# Shaping a minibinder against an NTF2 family protein

The starting design is a 76-residue helical minibinder. Its target is a nuclear transport factor 2 family protein from Hyphomicrobiales, or possibly one domain of it. Every structure here, and every gain, loss or tie, is computed rather than measured.

Target sequence: MTQDSSEEAAIRAAESALYAAMIAVDLAALDKVLSPDLSYIHSTAVAEGKAEYLDRVKARHYDYNSIASRDVVMRIRGDLAVMNGTLDMAVATAGGPNLMMTLLFVLIWTKQDGRWLLSLRQAINAGVRPA

Starting binder: MNAEKLTDREVLDAFERELERYDPKAVEEFRDHVRSKGSDRPFVDATRRALREVLAAETPEEKALAFSIFFALLAT

This is the structural model for those sequences.
Amino acid sequence: MTQDSSEEAAIRAAESALYAAMIAVDLAALDKVLSPDLSYIHSTAVAEGKAEYLDRVKARHYDYNSIASRDVVMRIRGDLAVMNGTLDMAVATAGGPNLMMTLLFVLIWTKQDGRWLLSLRQAINAGVRPA
Amino acid sequence: MNAEKLTDREVLDAFERELERYDPKAVEEFRDHVRSKGSDRPFVDATRRALREVLAAETPEEKALAFSIFFALLAT
């Protein structure tokens, strides 16, 4: 396994941990994978910092049934990595139909104290339909 | 009413009233967004688009879908 291959695997593991924490509403796990300088830009174009994002997750009225990325391209430049691809999300809202969402995303990871943390997430809506 | 003709404040107030009739439990979540993002262009624009879909809905199922899409877009 090359250096870039090892770093890529570490970043993919961080991505998996992010999605698992989002599904589980695991605020402690989210805190560990999110950089203090996080910018989280939602499909609405609303942007939040780390503290505000965590508050939203804590207070949410929806559940993620699944989150999976595909067609992922990653470029690593030292302690910075840019990841883009397609995200498929199954979202359940109280009182409404379950939704299948397709997003185009960009993630920026920064390596801090030996760990890859999420510094930027932006996604745009590429399709929403009832499940 | 016509969501395109409403002021930003009127959009937020109208959406909250529609949401209260649909799902009272979700109203406090929406109010939290308004308290922090009520003057945020992207948030108000997303709310205006959602209100348009809610008002155009001809069935309870269409209305439910419009609300569900809005909260899913806010979440994601």

The binder's second helix lies along target Val46, Glu52, Arg56 and His61, and its third rests on target Thr44 to Val46. The fourth runs past target Leu99 and Met101, bringing the binder's last residue, Thr76, up to target Ser43 and Arg121.

Each step mutates the reference, meaning the best design so far, and is compared with it. Residues belong to the binder unless marked as the target's.

## Step 1: Positions 29 and 36

Arginine goes in place of Glu29, which leans on target His61, and aspartate in place of Ser36, which hydrogen-bonds to target Arg56.

The design comes out ahead in the prediction and becomes the reference. Arg29 keeps the contact with target His61, while Asp36 forms a salt bridge with target Arg56. That pairing may outweigh having target Glu52 nearby, though either mutation could be responsible.

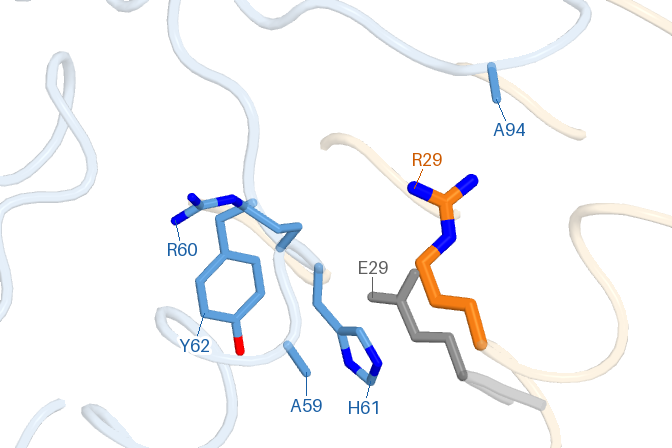
Arginine in place of Glu29 near target His61 and Tyr62, with the old side chain gray, the new one orange and target residues blue. Only one of the repeated predictions is pictured each time, with dashes for its possible hydrogen bonds; a bond that most other predictions lack is treated as absent in the text.

## Step 2: Positions 32, 37, 68 and 71

Here glutamate stands in place of Asp32, arginine in place of both Lys37 and Ser68, and alanine in place of Phe71. Asp32 hydrogen-bonds to target His61, and Lys37 to the backbone of target Ala47 while pairing with target Glu52. Ser68 bonds to target Thr93 and Pro97, and Phe71 grazes target Thr93.

The modelled interaction gets weaker. Glu32 and Arg68 keep those hydrogen bonds, and Ala71 has no lasting contact. Arg37 trades the lysine's polar partners for target Glu48 and approaches the positive target Arg56, a possible cost.

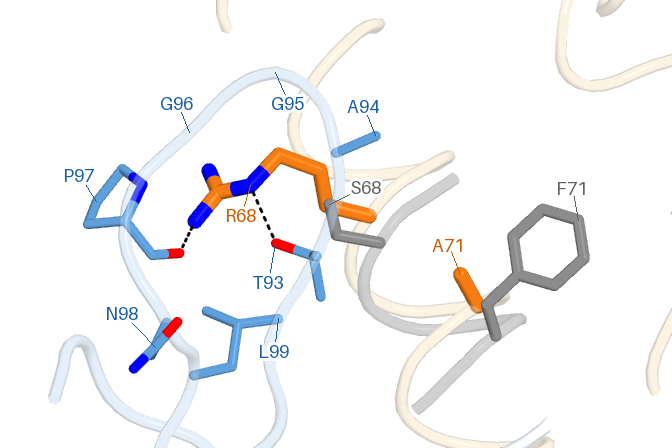
Arginine in place of Ser68 and alanine in place of Phe71, beside target Thr93 to Leu99.

## Step 3: Positions 23, 46, 74 and 75

This step puts glutamate in place of Asp23, valine in place of Ala46, methionine in place of Leu74 and isoleucine in place of Ala75. Asp23 skims target Ala94 and Gly95, Ala46 and Leu74 touch target Thr44, and Ala75 sits against target Tyr62. The backbones of Leu74 and Ala75 bond to target His42 and Tyr64, respectively.

The variant falls behind in the prediction. Glu23 reaches target Gly95 and Ile75 adds target Val91, but Met74 loses the leucine's packing and backbone bond. Extra bulk may unseat the end of the helix.

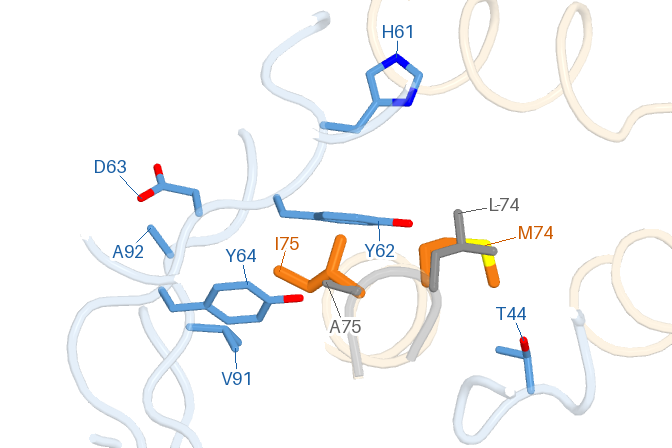
Isoleucine in place of Ala75 and methionine in place of Leu74, near target Thr44, Tyr62, Tyr64 and Val91.

## Step 4: Positions 37 and 71

Methionine is tried in place of Lys37, the partner of target Ala47 and Glu52, and glutamine in place of Phe71, at the edge of target Thr93.

The prediction is about level, so the reference stays. Met37 gives up the polar bonds but lies against target Val46 and Arg56, and Gln71 bonds to the backbone of target Ala94. Loss and gain may cancel.

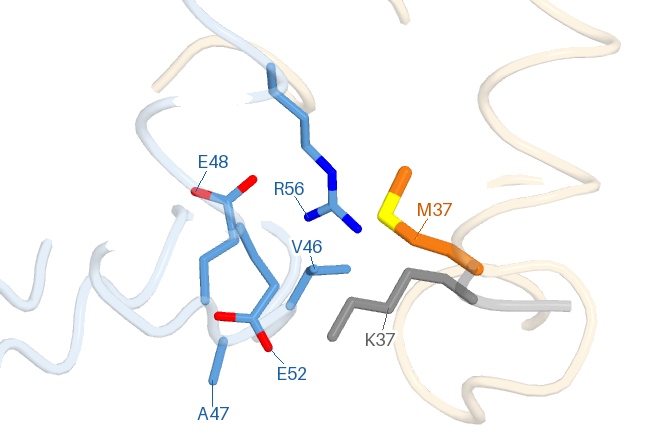
Methionine in place of Lys37, near target Val46, Glu52 and Arg56.

## Step 5: Positions 22, 65, 75 and 76

The mutations are glutamate in place of Tyr22, glutamine in place of Leu65, glycine in place of Ala75 and phenylalanine in place of Thr76. Tyr22 bonds to target Gly95, Leu65 brushes target Pro97 and Leu99, and Ala75 meets target Tyr62 and Tyr64. Thr76 bonds to target Ser43 and Arg121 while nestling against target Met89, Met101 and Leu103.

This design lands far behind in the prediction, with no reliable placement on the target. A flexible glycine followed by a large ring could disrupt the snug chain end, but the other mutations may contribute.

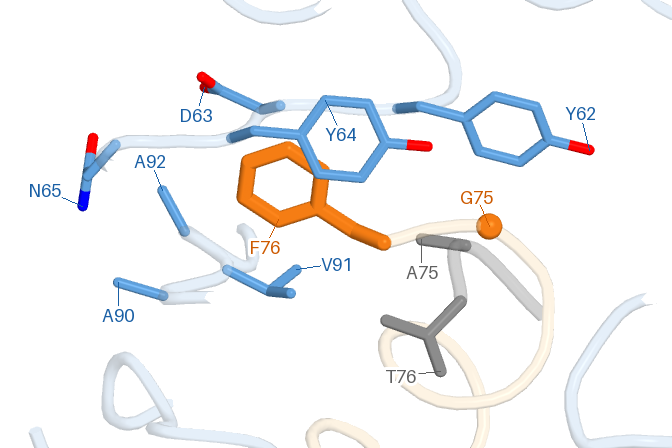
Phenylalanine in place of Thr76 and glycine in place of Ala75, overlaid on the reference pose near target Tyr62, Tyr64 and Val91.

## Step 6: Positions 71 and 73

Tyrosine goes in place of Phe71, which grazes target Thr93, and valine in place of Leu73, which fits against target Ser43, Met101 and Asn125.

The result is a weaker modelled interaction. Tyr71 settles on target Thr93, and Val73 meets target Ser43 and Thr44 but misses target Met101 and Asn125. Valine is probably too short.

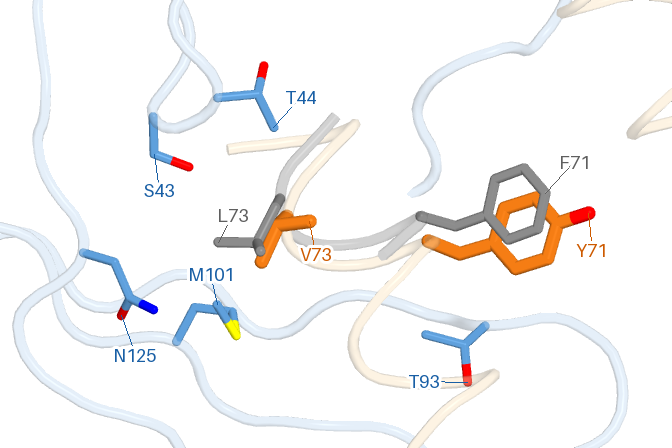
Valine in place of Leu73 and tyrosine in place of Phe71, near target Ser43, Thr93, Met101 and Asn125.

## Step 7: Positions 46 and 73

Now tyrosine sits in place of Ala46, a neighbor of target Thr44, and methionine in place of Leu73, which spans target Ser43, Met101 and Asn125.

The modelled interaction holds about steady, and the reference is unchanged. Both new residues keep the old partners, suggesting that methionine has the reach valine lacks.

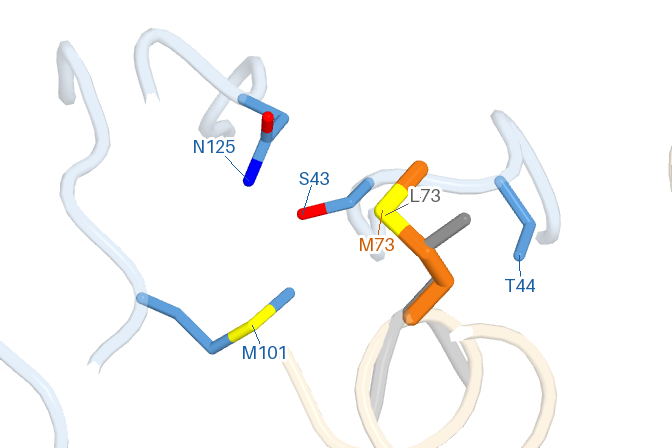
Methionine in place of Leu73, among target Ser43, Thr44, Met101 and Asn125.

## Step 8: Positions 19, 29, 33 and 67

This variant has alanine in place of Leu19, glutamate in place of Arg29, tryptophan in place of His33 and valine in place of Phe67. Arg29 rests on target His61 and His33 bonds to target Arg56, while the other two have no lasting target contact.

The modelled interaction gets stronger, and all four mutations carry forward. The restored Glu29 touches target Tyr62, and Ala19 and Val67 stay clear of the target. Trp33 spreads across target His42, Val46, Glu48 and Arg56, making its broad ring the likeliest contributor, though it is not tested alone.

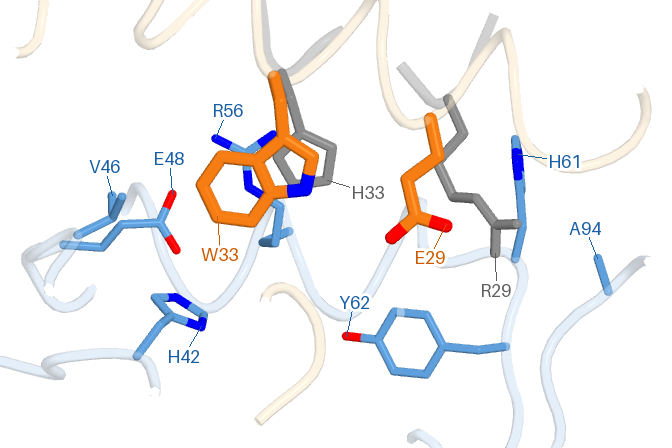
Tryptophan in place of His33 and glutamate in place of Arg29, near target His42, Val46, Arg56 and Tyr62.

## Step 9: Positions 42 and 70

Tyrosine comes in place of Pro42, which lies on target Ala45 and Val46, and tryptophan in place of Phe70, which just reaches target Thr44.

The prediction puts this pair behind. Trp70 presses on target Thr44, but Tyr42 loses target Val46 and Leu73 slips off target Ser43. The larger rings may nudge the binder out of position.

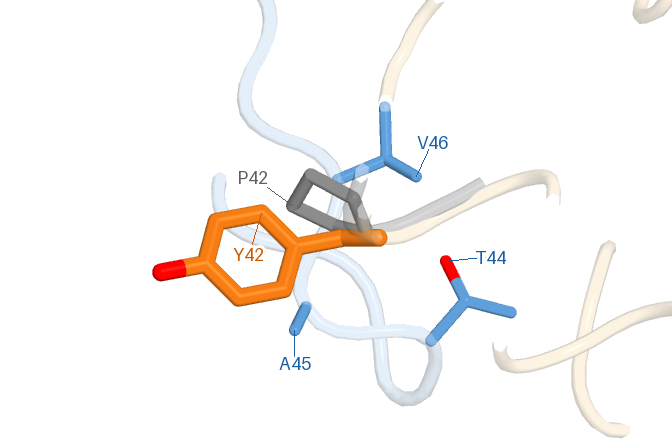
Tyrosine in place of Pro42, beside target Thr44, Ala45 and Val46.

## Step 10: Positions 73 and 76

Alanine goes in place of Leu73, set against target Ser43, Met101 and Asn125, and glutamate in place of Thr76, bonded to target Ser43 and Arg121.

The modelled interaction weakens. Glu76 gains a salt bridge with target Arg121, but Ala73 hardly reaches the target. Lost packing would fit the valine result, and burying a charge beside target Met89 and Leu103 may also be costly.

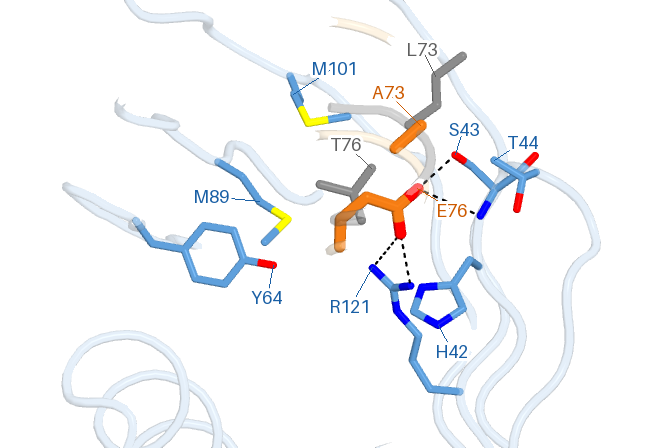
Glutamate in place of Thr76 and alanine in place of Leu73, near target Ser43, Met101 and Arg121.

## Step 11: Positions 33 and 36

This step tries tyrosine in place of Trp33, which covers target His42, Val46, Glu48 and Arg56, and serine in place of Asp36, the salt-bridge partner of target Arg56.

The design comes out behind in the prediction. Tyr33 retains only target Arg56, and Ser36 offers it just a hydrogen bond. Reduced coverage and the missing charge could both matter.

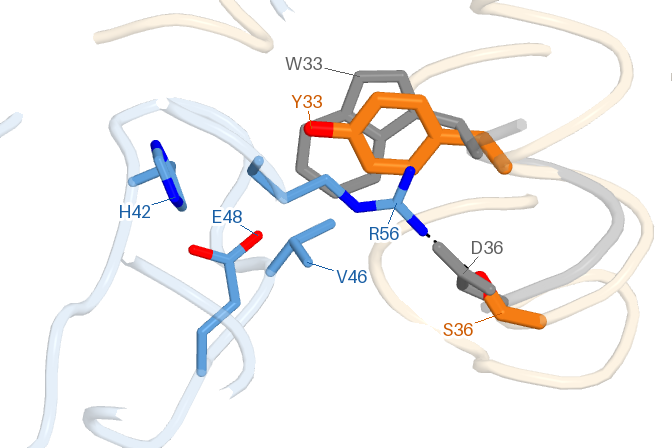
Tyrosine in place of Trp33 and serine in place of Asp36, near target His42, Val46, Glu48 and Arg56.

## Step 12: Positions 29 and 36

Phenylalanine goes in place of Glu29, which touches target Tyr62, again with serine in place of Asp36, which pairs with target Arg56.

The prediction is roughly a tie, and the reference stands. Phe29 lies against target His61, Tyr62 and Thr93, perhaps offsetting the lost salt bridge. Alternatively, serine costs little, which would point to the tryptophan as the main loss in step 11.

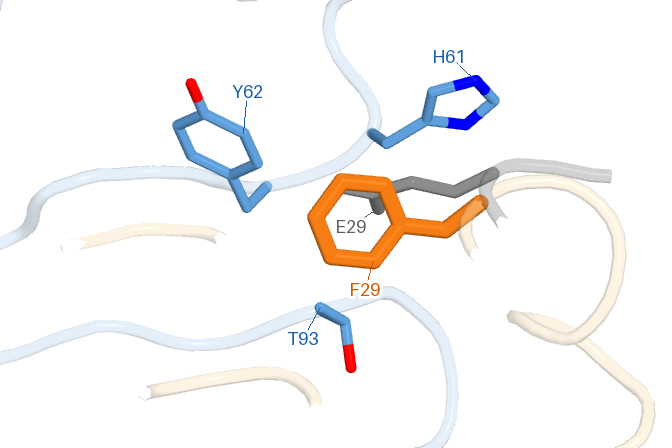
Phenylalanine in place of Glu29, beside target His61, Tyr62 and Thr93.

## Step 13: Positions 23, 37, 43 and 72

Here we have glutamate in place of Asp23, glycine in place of Lys37, tyrosine in place of Phe43 and valine in place of Ala72. Asp23 touches target Gly95, Lys37 holds target Val46, Ala47 and Glu52, Phe43 meets target Val46, and Ala72 meets target Met101.

The modelled interaction gets much weaker. Tyr43 keeps its partner and Val72 adds target Val91 and Leu99, but Glu23 loosens, Gly37 loses all steady contact and Trp33 leaves target His42 and Glu48. Unlike methionine, glycine offers no packing and may destabilize the helix, although valine could also be crowding its site.

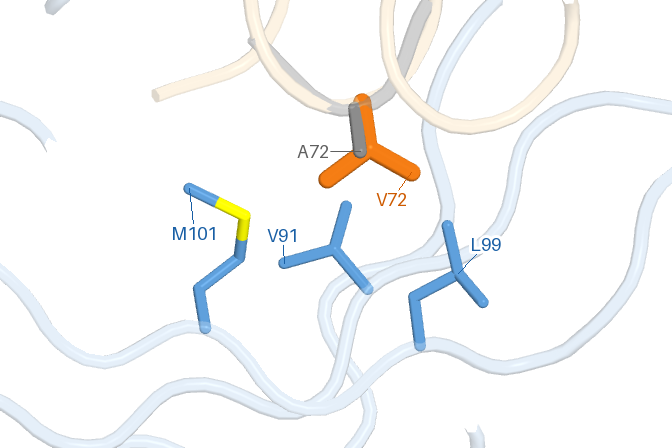
Valine in place of Ala72, facing target Val91, Leu99 and Met101.

## Step 14: Positions 26 and 42

Aspartate is introduced in place of Ala26, which has no lasting target contact, and arginine in place of Pro42, which lies on target Ala45 and Val46.

This pair comes out ahead in the prediction and becomes the reference. Arg42 keeps the proline's partners. Asp26 hydrogen-bonds to target Thr93 and the backbone of target Ala94, Gly95 and Gly96. A carboxylate suits a loop's exposed backbone NH groups, so it plausibly drives the shared gain.

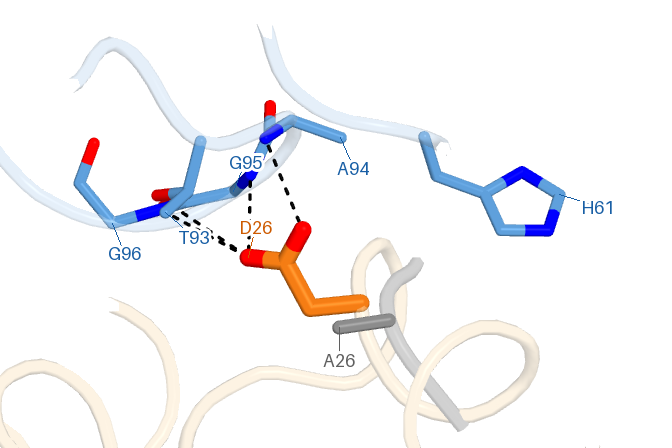
Aspartate in place of Ala26, beside target Thr93 to Gly96.

## Step 15: Positions 32 and 75

Glutamine goes in place of Asp32, which bonds to target His61, and threonine in place of Ala75, tucked against target Tyr62 and Val91.

The prediction leaves this variant far behind. Thr75 adds a hydrogen bond to target Tyr64 but loses target Val91, Gln32 lets go of target His61, and Asp26 loses part of its grip. As with isoleucine, a branched side chain may fit poorly at 75, though it is never tested alone.

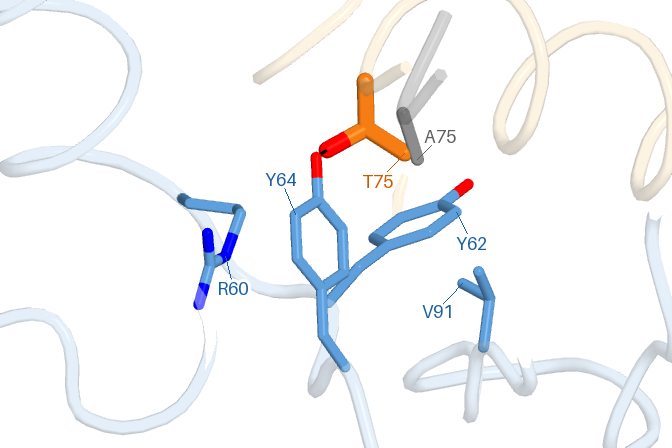
Threonine in place of Ala75, near target Tyr62, Tyr64 and Val91.

## Step 16: Positions 29 and 37

Lysine stands in place of Glu29, which now bonds to the backbone of target His61, and glutamate in place of Lys37, which sits by target Glu48 and Glu52.

The modelled interaction gets far weaker, and no dependable binding pose emerges. Repulsion between Glu37 and the target's glutamates is the likelier cause, since an earlier reference tolerates a positive charge at 29.

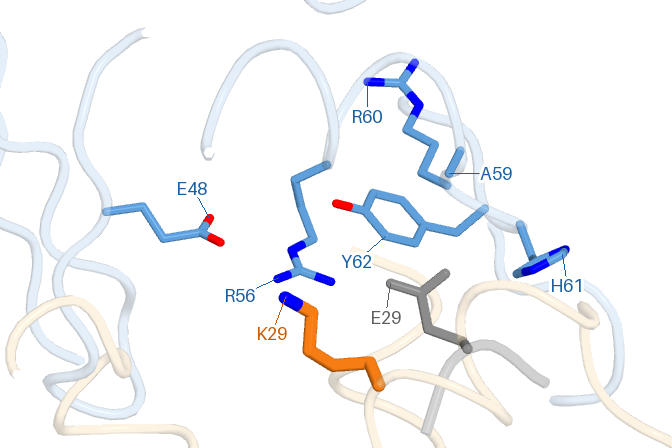
Lysine in place of Glu29, overlaid on the reference pose near target Arg60, His61 and Tyr62.

## Step 17: Positions 29 and 36

Serine goes in place of Glu29, which contacts target His61 and Tyr62, and glutamate in place of Asp36, which leans on and pairs with target Arg56.

The design drops far behind in the prediction. Glu36 keeps the salt bridge but not the packing, Ser29 only touches target His61, and Asp26 loses its bond to target Gly96. The second helix may be sitting less well, but these contacts only partly explain so large a fall.

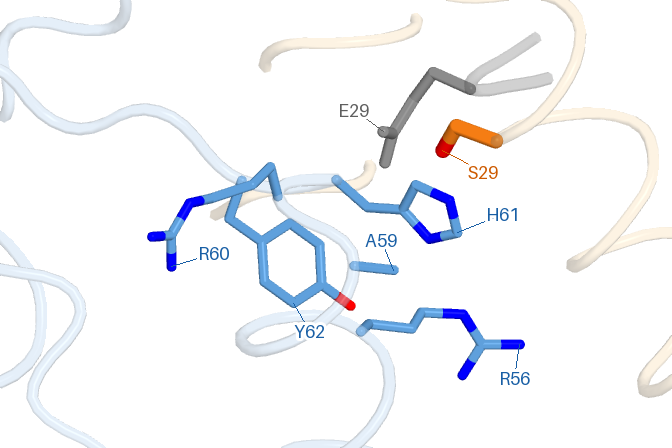
Serine in place of Glu29, near target Arg60, His61 and Tyr62.

## What this target wants

The best design comes from step 14. It has a confidently modelled interface and is far ahead of the start in the prediction. It carries Ala19, Asp26, Trp33, Asp36, Arg42 and Val67, with position 29 back at glutamate.

Final binder: MNAEKLTDREVLDAFEREAERYDPKDVEEFRDWVRDKGSDRRFVDATRRALREVLAAETPEEKALAVSIFFALLAT

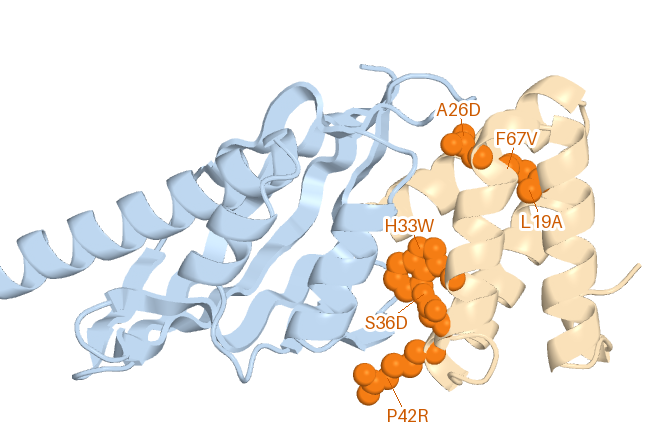
The final complex, with the target pale blue, the binder pale orange and side chains that differ from the start as orange spheres.

Because the mutations come in groups, individual preferences are inferred. On the second helix, the predictions favor aspartate at 26 for the target's Thr93 to Gly96 loop, an acid at 32 for target His61, and tryptophan at 33 over target His42 and Val46. They also favor aspartate at 36 by target Arg56, though serine can serve, and lysine at 37 by target Glu52, with methionine tolerated. Position 29 accepts varied side chains of some length.

At the chain's end, the predictions favor leucine or methionine at 73, leucine at 74, small alanines at 72 and 75, and threonine at 76 between target Ser43 and Arg121. They weigh against glycine or an acid at 37, a short side chain at 73, and extra bulk in the closely fitted final residues, even where it adds contacts.